How does a binder hold on to a surface that is greasy and acidic at once? That was the problem posed by this site on a phage repressor protein from Bacillota, where leucines and valines on helices and a loop lay among carboxylates. Nonpolar side chains favor burial, while carboxylates give up their water reluctantly unless offered a polar partner.

The target sequence was: MLIISEYGIYNAVFSSNKPEAKDFKSWIFRVIKELRKASGYEGFEIFRMLDKEHQKEMMKKLQEGLKKPARVDFIKANTIANKAVSLKHGYPKMVKKADMAPEMLKDREPILADTVELMSVKDKYGLDVSVSDTIYKKNEEKVS

The starting binder was this nanobody: EVQLVESGGGLVQAGGSLRLSCVASGITIGNKYLAWYRQPPGNERDWVATIGIRITAYADSVKGRFTVSRDNAKNTLYLQMNSLEPEDTATYYCWDLTNNIWGQGTLVTVSS

Computed backbone of the complex, before any changes:
């Protein structure tokens, strides 16, 4: 049964804190993409569950990285990530996370991680840097 | 004992290029937050660039001209400075943000 197999894979990934889990997520994305091409089957649910765990981890890291974390900081981090990945994928307006395709969600994860790190470092060391400008410039369309 | 030693400073004409090095000892730099600061004559130290685990960041005055990088095998932080202007004249310092350790600095003079 496909659902049981996917659940078994999901449990193995989440019980691991090793770098292999990140490579495994990339592998799952490729498999889902090929299945969609071949059969029209949508495997988004498993990927969305793994993405939710990444989102939770990033918000925890932001909380820990800021001196006085406030609600606005979390909104800012997510807004920057959403806008940066939307621009990278050629959208004229920011796409809400709930409306993102798996390819966008996959690309959003490293962007959010970069954003959280830069916000934390800026706050801790008082750096005179625009987080949004830095992240947007790093993620301009540089398709190779 | 952690020590940072800058080198590569000197006199250069406007429009020219220099690469500064910061050799670290007593730590490995691969998982550290490191920065370049500069102190123009008679002024306070200004932030130039930072390299973290995932990110690099630059002051507006140097964006597009300067590039920070590191070589983990040589335990060395670099600052590639291109299109130098007289306003870039300063003593350049390497800073380990994680351990709050400064280098002694290397002087860069940009002549017109």

Every structure and binding outcome here was predicted by computation, and none was measured. Numbering is sequential along each chain and follows no antibody scheme.

At the start, the binder's CDR2 faced the acidic helix. Its Arg54 formed a salt bridge with the target's Asp114, and its Ile55 lay against the target's Asp114, Glu117 and Leu118. Framework Trp47 covered the target's loop from Leu127 to Val129. A script chose the edits, always applying them to the best design so far, which I'll call the reference.

In the first design, Tyr33Trp, Leu97Ala and Thr98His rendered the binder stickier toward the target, as predicted against the start. In CDR1, Tyr33 had touched the target's Glu117 and Val121, and the broader indole also reached Leu118 and Leu127. In CDR3, Ala97 stayed against the target's Tyr125 but lost a backbone hydrogen bond to it, while His98 met and hydrogen-bonded to that tyrosine, which threonine had only grazed.

The pose shifted too. The binder's Tyr37 gained a hydrogen bond to target Asp128, and its Arg54 a salt bridge to target Glu117. Its Trp47 and Thr50 left target Leu127, with Thr50 moving to Val129, and its Ile53 lost a backbone hydrogen bond to target Glu117. Fuller nonpolar burial and new polar partners plausibly both helped. All three edits passed into the reference together.

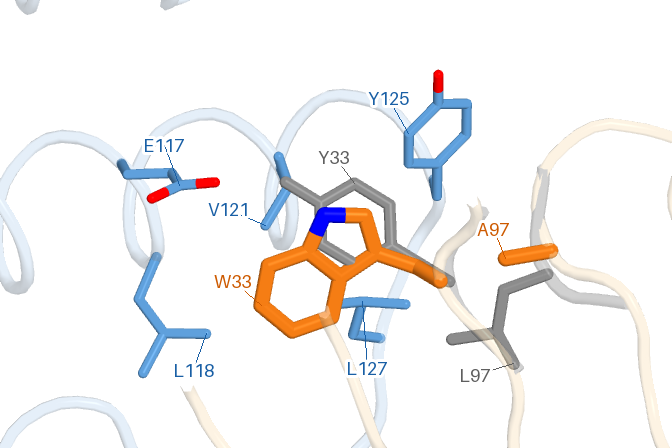
Tyr33Trp and Leu97Ala, with old side chains in gray, new ones in orange, and target Glu117, Leu118, Val121, Tyr125 and Leu127 in blue. Throughout, dashed lines are the polar contacts of just the one model drawn; a bond that most other predictions lack is treated as absent in the text.

For Ile55Tyr, Thr56Leu and Ala97Tyr, the predicted verdict was much weaker binding than the reference. Ile55 had rested on the target's Asp114 and Leu118, Thr56 had brushed its Thr134, and Ala97 had met its Tyr125. Three larger side chains may have crowded the interface, but no reliable pose emerged to show it.

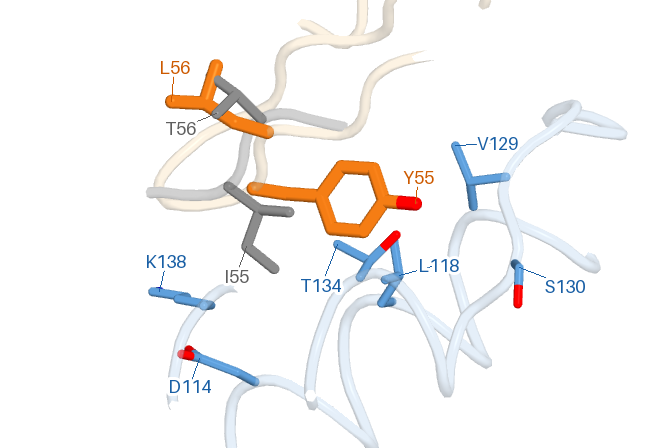
Ile55Tyr and Thr56Leu, shown with target Asp114, Leu118, Val129 and Thr134.

With Thr50Ser and Ala97Leu, predicted binding weakened sharply. Ser50 in CDR2 gave up the target's Val129 and only skimmed its Leu127, while Leu97 still met its Tyr125. The binder shifted, gaining a hydrogen bond from Trp33 to target Glu117 and contact between Trp47 and target Leu127. However, Trp33 left target Leu118 and Leu127, and Tyr37 lost its bond to target Asp128. Undoing these recently gained contacts probably explained the drop.

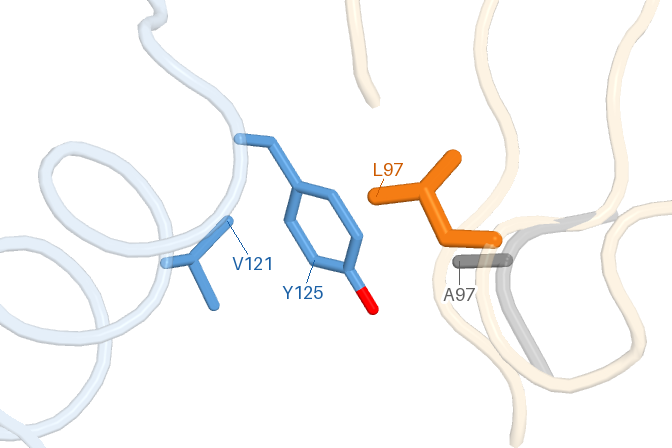
Ala97Leu, shown with target Val121 and Tyr125.

In comparison to the reference, the binder carrying Arg54Glu and Thr56Asp showed a large loss of computed affinity. Arg54 had paired with the target's Asp114 and Glu117, and Thr56 had sat at the margin. The complex could not be placed with confidence, but bringing two carboxylates toward an acidic patch suggested repulsion.

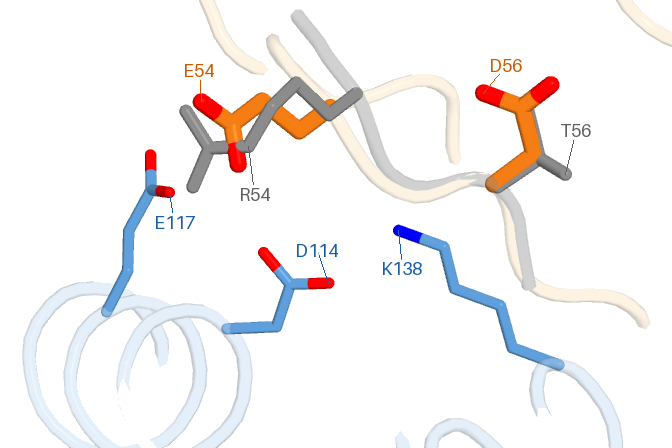
Arg54Glu and Thr56Asp, with the target's Asp114, Glu117 and Lys138.

Consider Ala97Gly and His98Arg, which greatly worsened predicted binding. Both original CDR3 residues had leaned on the target's Tyr125, with histidine adding a hydrogen bond. The new contacts were uncertain. Glycine may have loosened the loop, and arginine may have been a poor substitute for a compact ring.

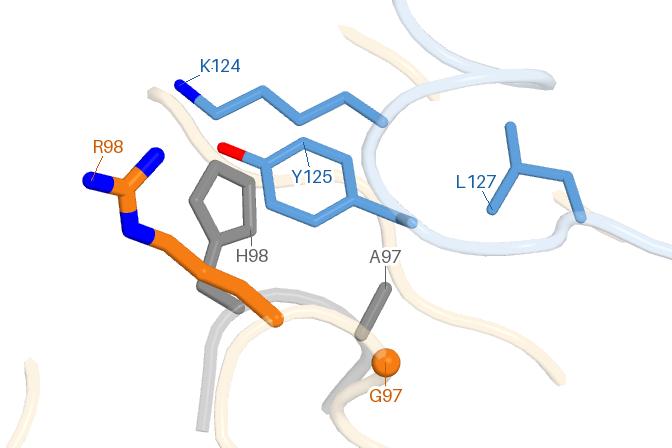
Ala97Gly and His98Arg, with target Lys124, Tyr125 and Leu127.

The design with Arg54Lys and Ile55Pro was predicted to be far looser than the reference, and had no dependable pose. Lysine kept the charge but lacked the forked guanidinium that suits bridging the target's Asp114 and Glu117. Proline, replacing an isoleucine that touched target Leu118, could also have bent CDR2.

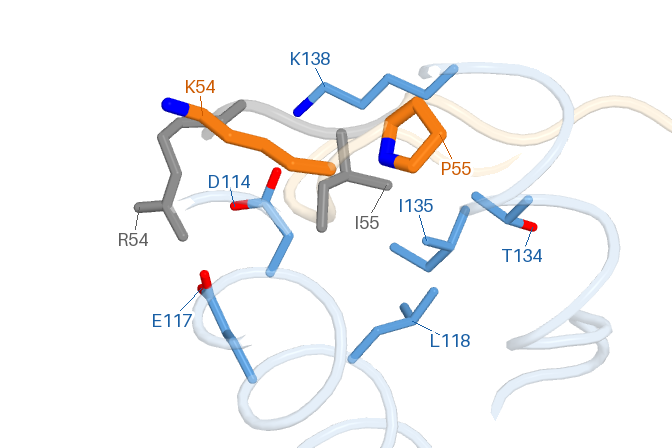
Arg54Lys and Ile55Pro, with target Asp114, Glu117, Leu118 and Thr134.

In the next design, Ile55Val, Ala57Thr and Trp95Tyr rendered the modelled binder far less sticky. Ile55 had touched the target's Asp114 and Leu118, Ala57 its Val129 and Thr134, and CDR3's Trp95 its Leu127. Without a trustworthy pose, I can only infer that two nonpolar contacts were trimmed while a snug one was crowded.

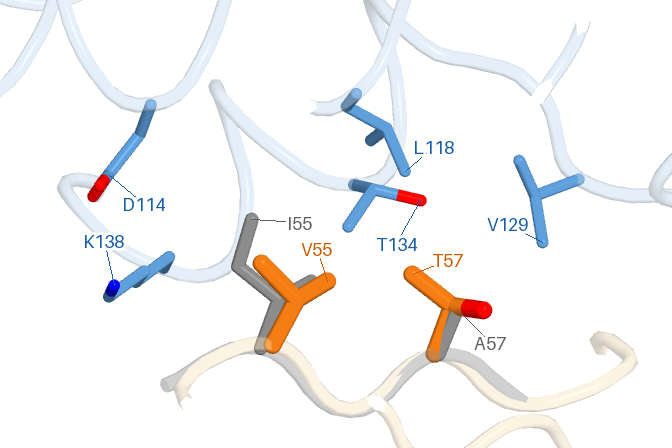
Ile55Val and Ala57Thr, with target Asp114, Leu118, Val129 and Thr134.

For Thr50Asp, Arg54Thr and Ala97Asp, the computed call was severely weakened binding, with the geometry unresolved. These edits removed the arginine that paired with the target's acids and put carboxylates where the binder had touched target Val129 and Tyr125. Repulsion and the cost of burying charge were both plausible causes.

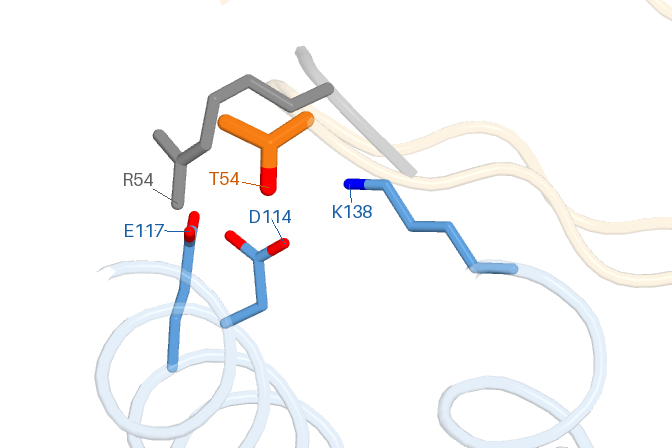
Arg54Thr, shown with target Asp114, Glu117 and Lys138.

With Trp33Phe and Ile55Arg, predicted binding fell steeply, and no convincing pose remained. Both original residues had covered the target's Leu118. Arginine might seem a natural partner for nearby target Asp114, but it brought charge to a partly greasy spot, while phenylalanine offered less surface than tryptophan. Either could have been responsible.

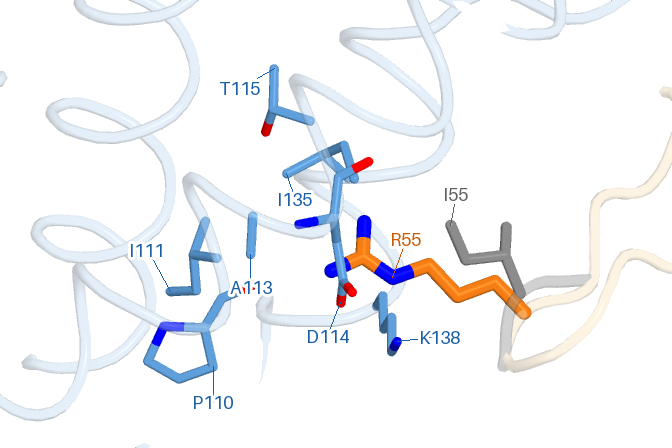
Ile55Arg, with target Pro110, Ile111, Asp114, Ile135 and Lys138.

Compared with the reference, the binder carrying Trp33Leu and Ala57Val showed a large loss of predicted affinity and no settled placement. Leucine probably could not match the indole's span across target Glu117, Leu118, Val121 and Leu127. Valine added branching where a lone methyl had met target Val129 and Thr134.

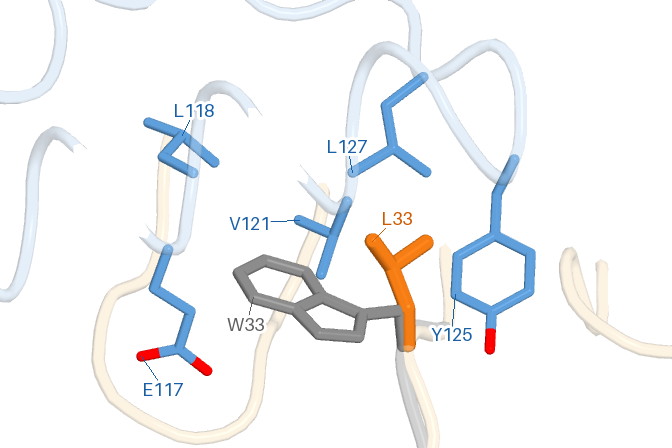
Trp33Leu, with the target's Glu117, Leu118, Val121 and Leu127.

Now take Thr50Phe and Ile55Phe, which made computed binding much worse. Thr50 had sat against the target's Val129, and Ile55 against its Asp114 and Leu118. Two rigid rings in CDR2 may have been too bulky, although their positions were too uncertain to confirm that.

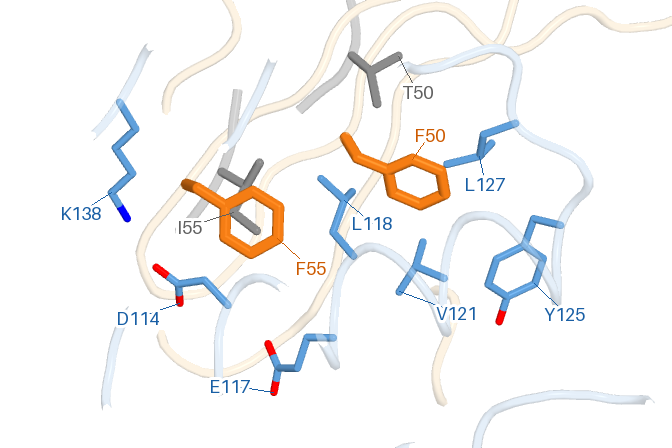
Thr50Phe and Ile55Phe, with target Asp114, Leu118, Val121 and Leu127.

The design with Thr50Val and Ile55Leu was expected to bind far more loosely than the reference. These were gentle edits: a hydroxyl became a methyl beside target Val129, and a branch moved by one carbon beside target Leu118. Yet no credible pose survived, and the earlier contacts did not explain so large a loss.

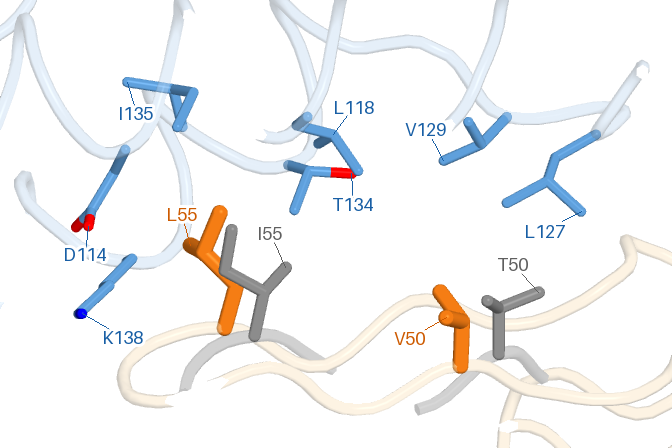
Thr50Val and Ile55Leu, with target Asp114, Leu118, Leu127 and Val129.

In another design, Ala57Ile and His98Tyr left the binder much less sticky in the prediction, and its placement doubtful. Isoleucine may have overfilled alanine's space by target Val129 and Thr134. Tyrosine kept a ring for target Tyr125, but its longer reach may have spoiled the hydrogen bond histidine had made.

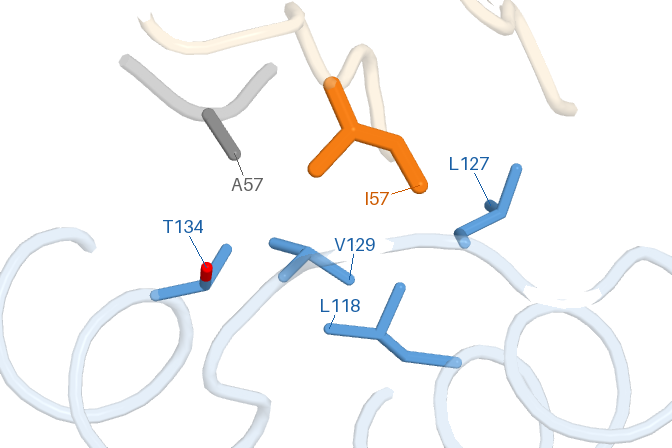
Ala57Ile, with target Leu118, Leu127, Val129 and Thr134.

For Trp33Phe and Thr56Ile, the prediction was greatly weakened binding, without a well-defined complex. Thr56 had scarcely reached the target's Thr134, whereas Trp33 had spread over its nonpolar patch. That made the smaller ring the natural suspect, though an effect of isoleucine on CDR2 could not be excluded.

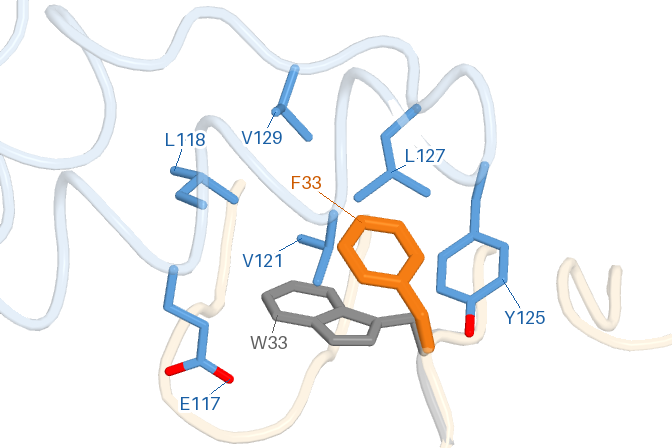
Trp33Phe, with target Glu117, Leu118, Val121 and Leu127.

With Thr50Asp and Ile55Pro, modelled binding dropped heavily, and no new contacts could be assigned. Aspartate put a charge where threonine had met target Val129, and proline constrained the backbone where isoleucine had met target Asp114 and Leu118. Either change may have disrupted the fit of CDR2.

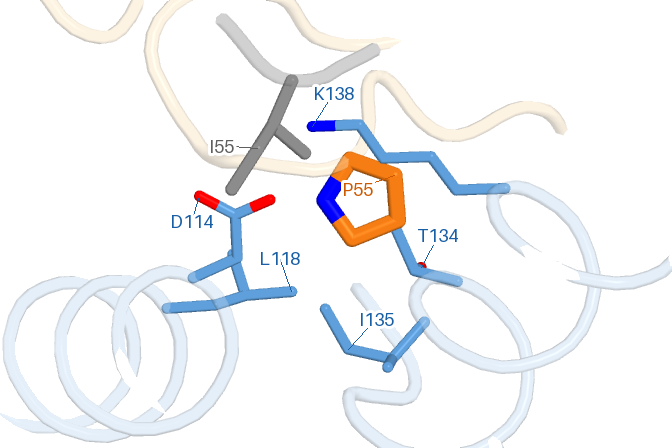
Ile55Pro, with target Asp114, Leu118, Thr134 and Lys138.

Relative to the reference, the binder carrying Arg54Lys, Ala57Leu and Trp95Phe showed a major loss of computed affinity. The original residues had engaged the target's acidic pair, its Val129 and Thr134, and its Leu127, respectively. The new arrangement was unclear, but keeping charge and aromatic character had not sufficed, which suggested that shape mattered too.

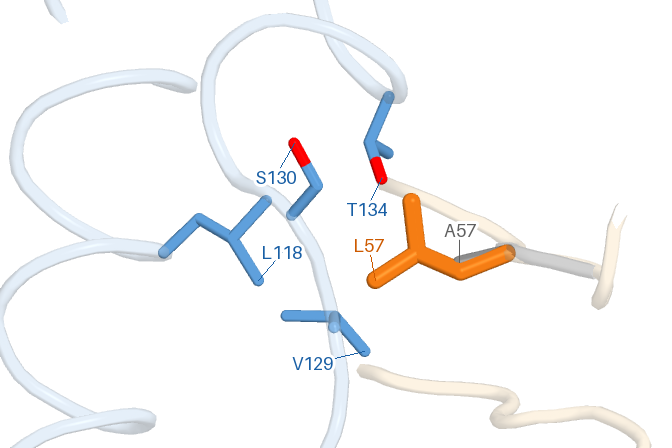
Ala57Leu, with target Leu118, Val129, Ser130 and Thr134.

Consider Asn31Asp and Ile55Met, which improved predicted binding. Position 31 in CDR1 made no consistent target contact before or after. Met55 kept isoleucine's contacts with the target's Asp114 and Leu118 and extended to its Thr134 and Lys138, while the binder's Trp33 lost touch with target Glu117. An unbranched, flexible, uncharged chain may have fitted between the helices particularly well, though Asp31 could have contributed indirectly. Both edits entered the reference.

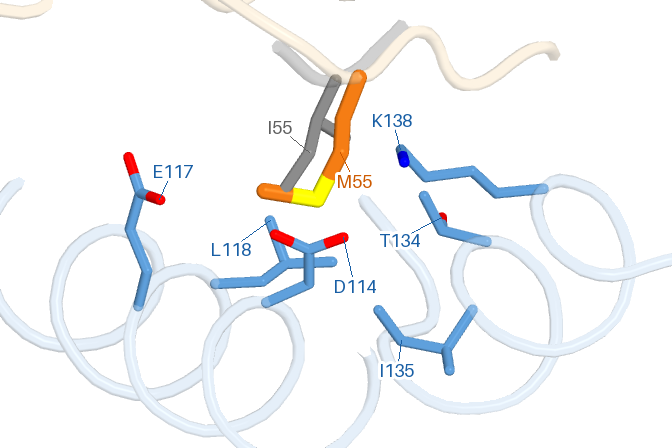
Ile55Met, with target Asp114, Leu118, Thr134 and Lys138.

The design with Arg54Val and Met55Phe was predicted to be far looser than this new reference, and yielded no reliable pose. Valine could not form arginine's salt bridges to target Asp114 and Glu117, and a stiff ring probably could not follow methionine's path toward target Thr134 and Lys138.

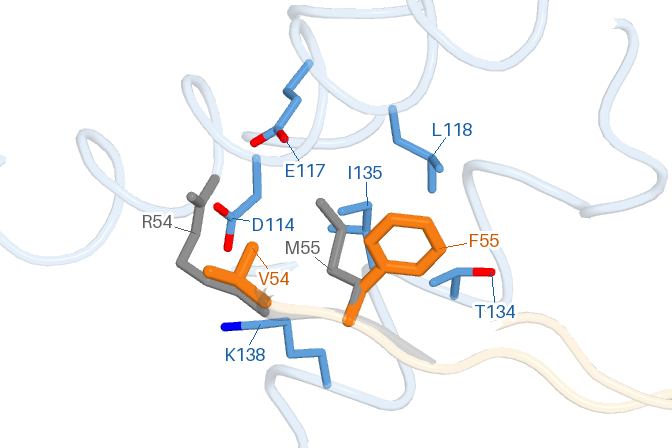
Arg54Val and Met55Phe, with target Asp114, Glu117, Leu118, Thr134 and Lys138.

The best design overall therefore carried Asn31Asp, Tyr33Trp, Ile55Met, Leu97Ala and Thr98His. Its predicted binding was far better than that of the start, and its interface was modelled with moderate confidence.

Its sequence was: EVQLVESGGGLVQAGGSLRLSCVASGITIGDKWLAWYRQPPGNERDWVATIGIRMTAYADSVKGRFTVSRDNAKNTLYLQMNSLEPEDTATYYCWDAHNNIWGQGTLVTVSS

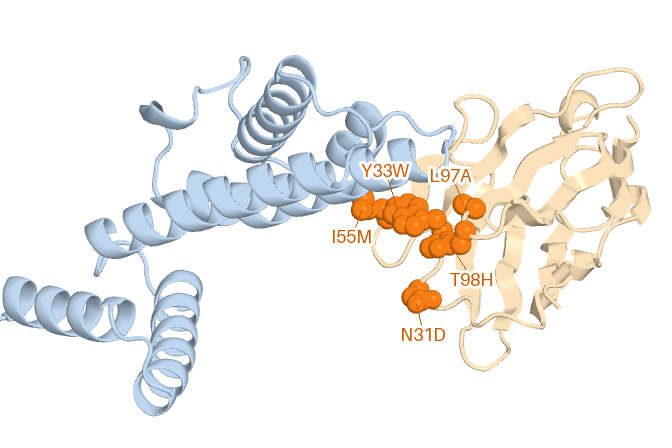
The whole final complex, with the target in pale blue, the binder in pale orange, and side chains that differ from the start as orange spheres.

So what did this target want from a binder? Since edits always came in groups, the preference at each position remains an inference. On the nonpolar patch, the predictions favored broad aromatics, with the binder's Trp33 across target Leu118, Val121 and Leu127, and its Trp95 also on Leu127. They favored partners for the acids, with binder Arg54 bridging target Asp114 and Glu117, and framework Tyr37 hydrogen-bonding to target Asp128, against which framework Trp47 also rested.

Around these, the favored binder had a flexible, nonpolar Met55 reaching from target Leu118 to Thr134 and Lys138, and a compact Thr50 and Ala57 against target Val129. It met target Tyr125 with a small Ala97 and the hydrogen-bonding ring of His98.

The predictions disfavored designs that replaced the binder's Arg54, shrank its tryptophans at 33 or 95, enlarged Ala57, put proline at 55, or brought carboxylates into the contact face. Even conservative edits could be costly, so the favored answer to this greasy, acidic site was closely fitted nonpolar contact, with a positive charge or hydrogen-bond donor facing the acids.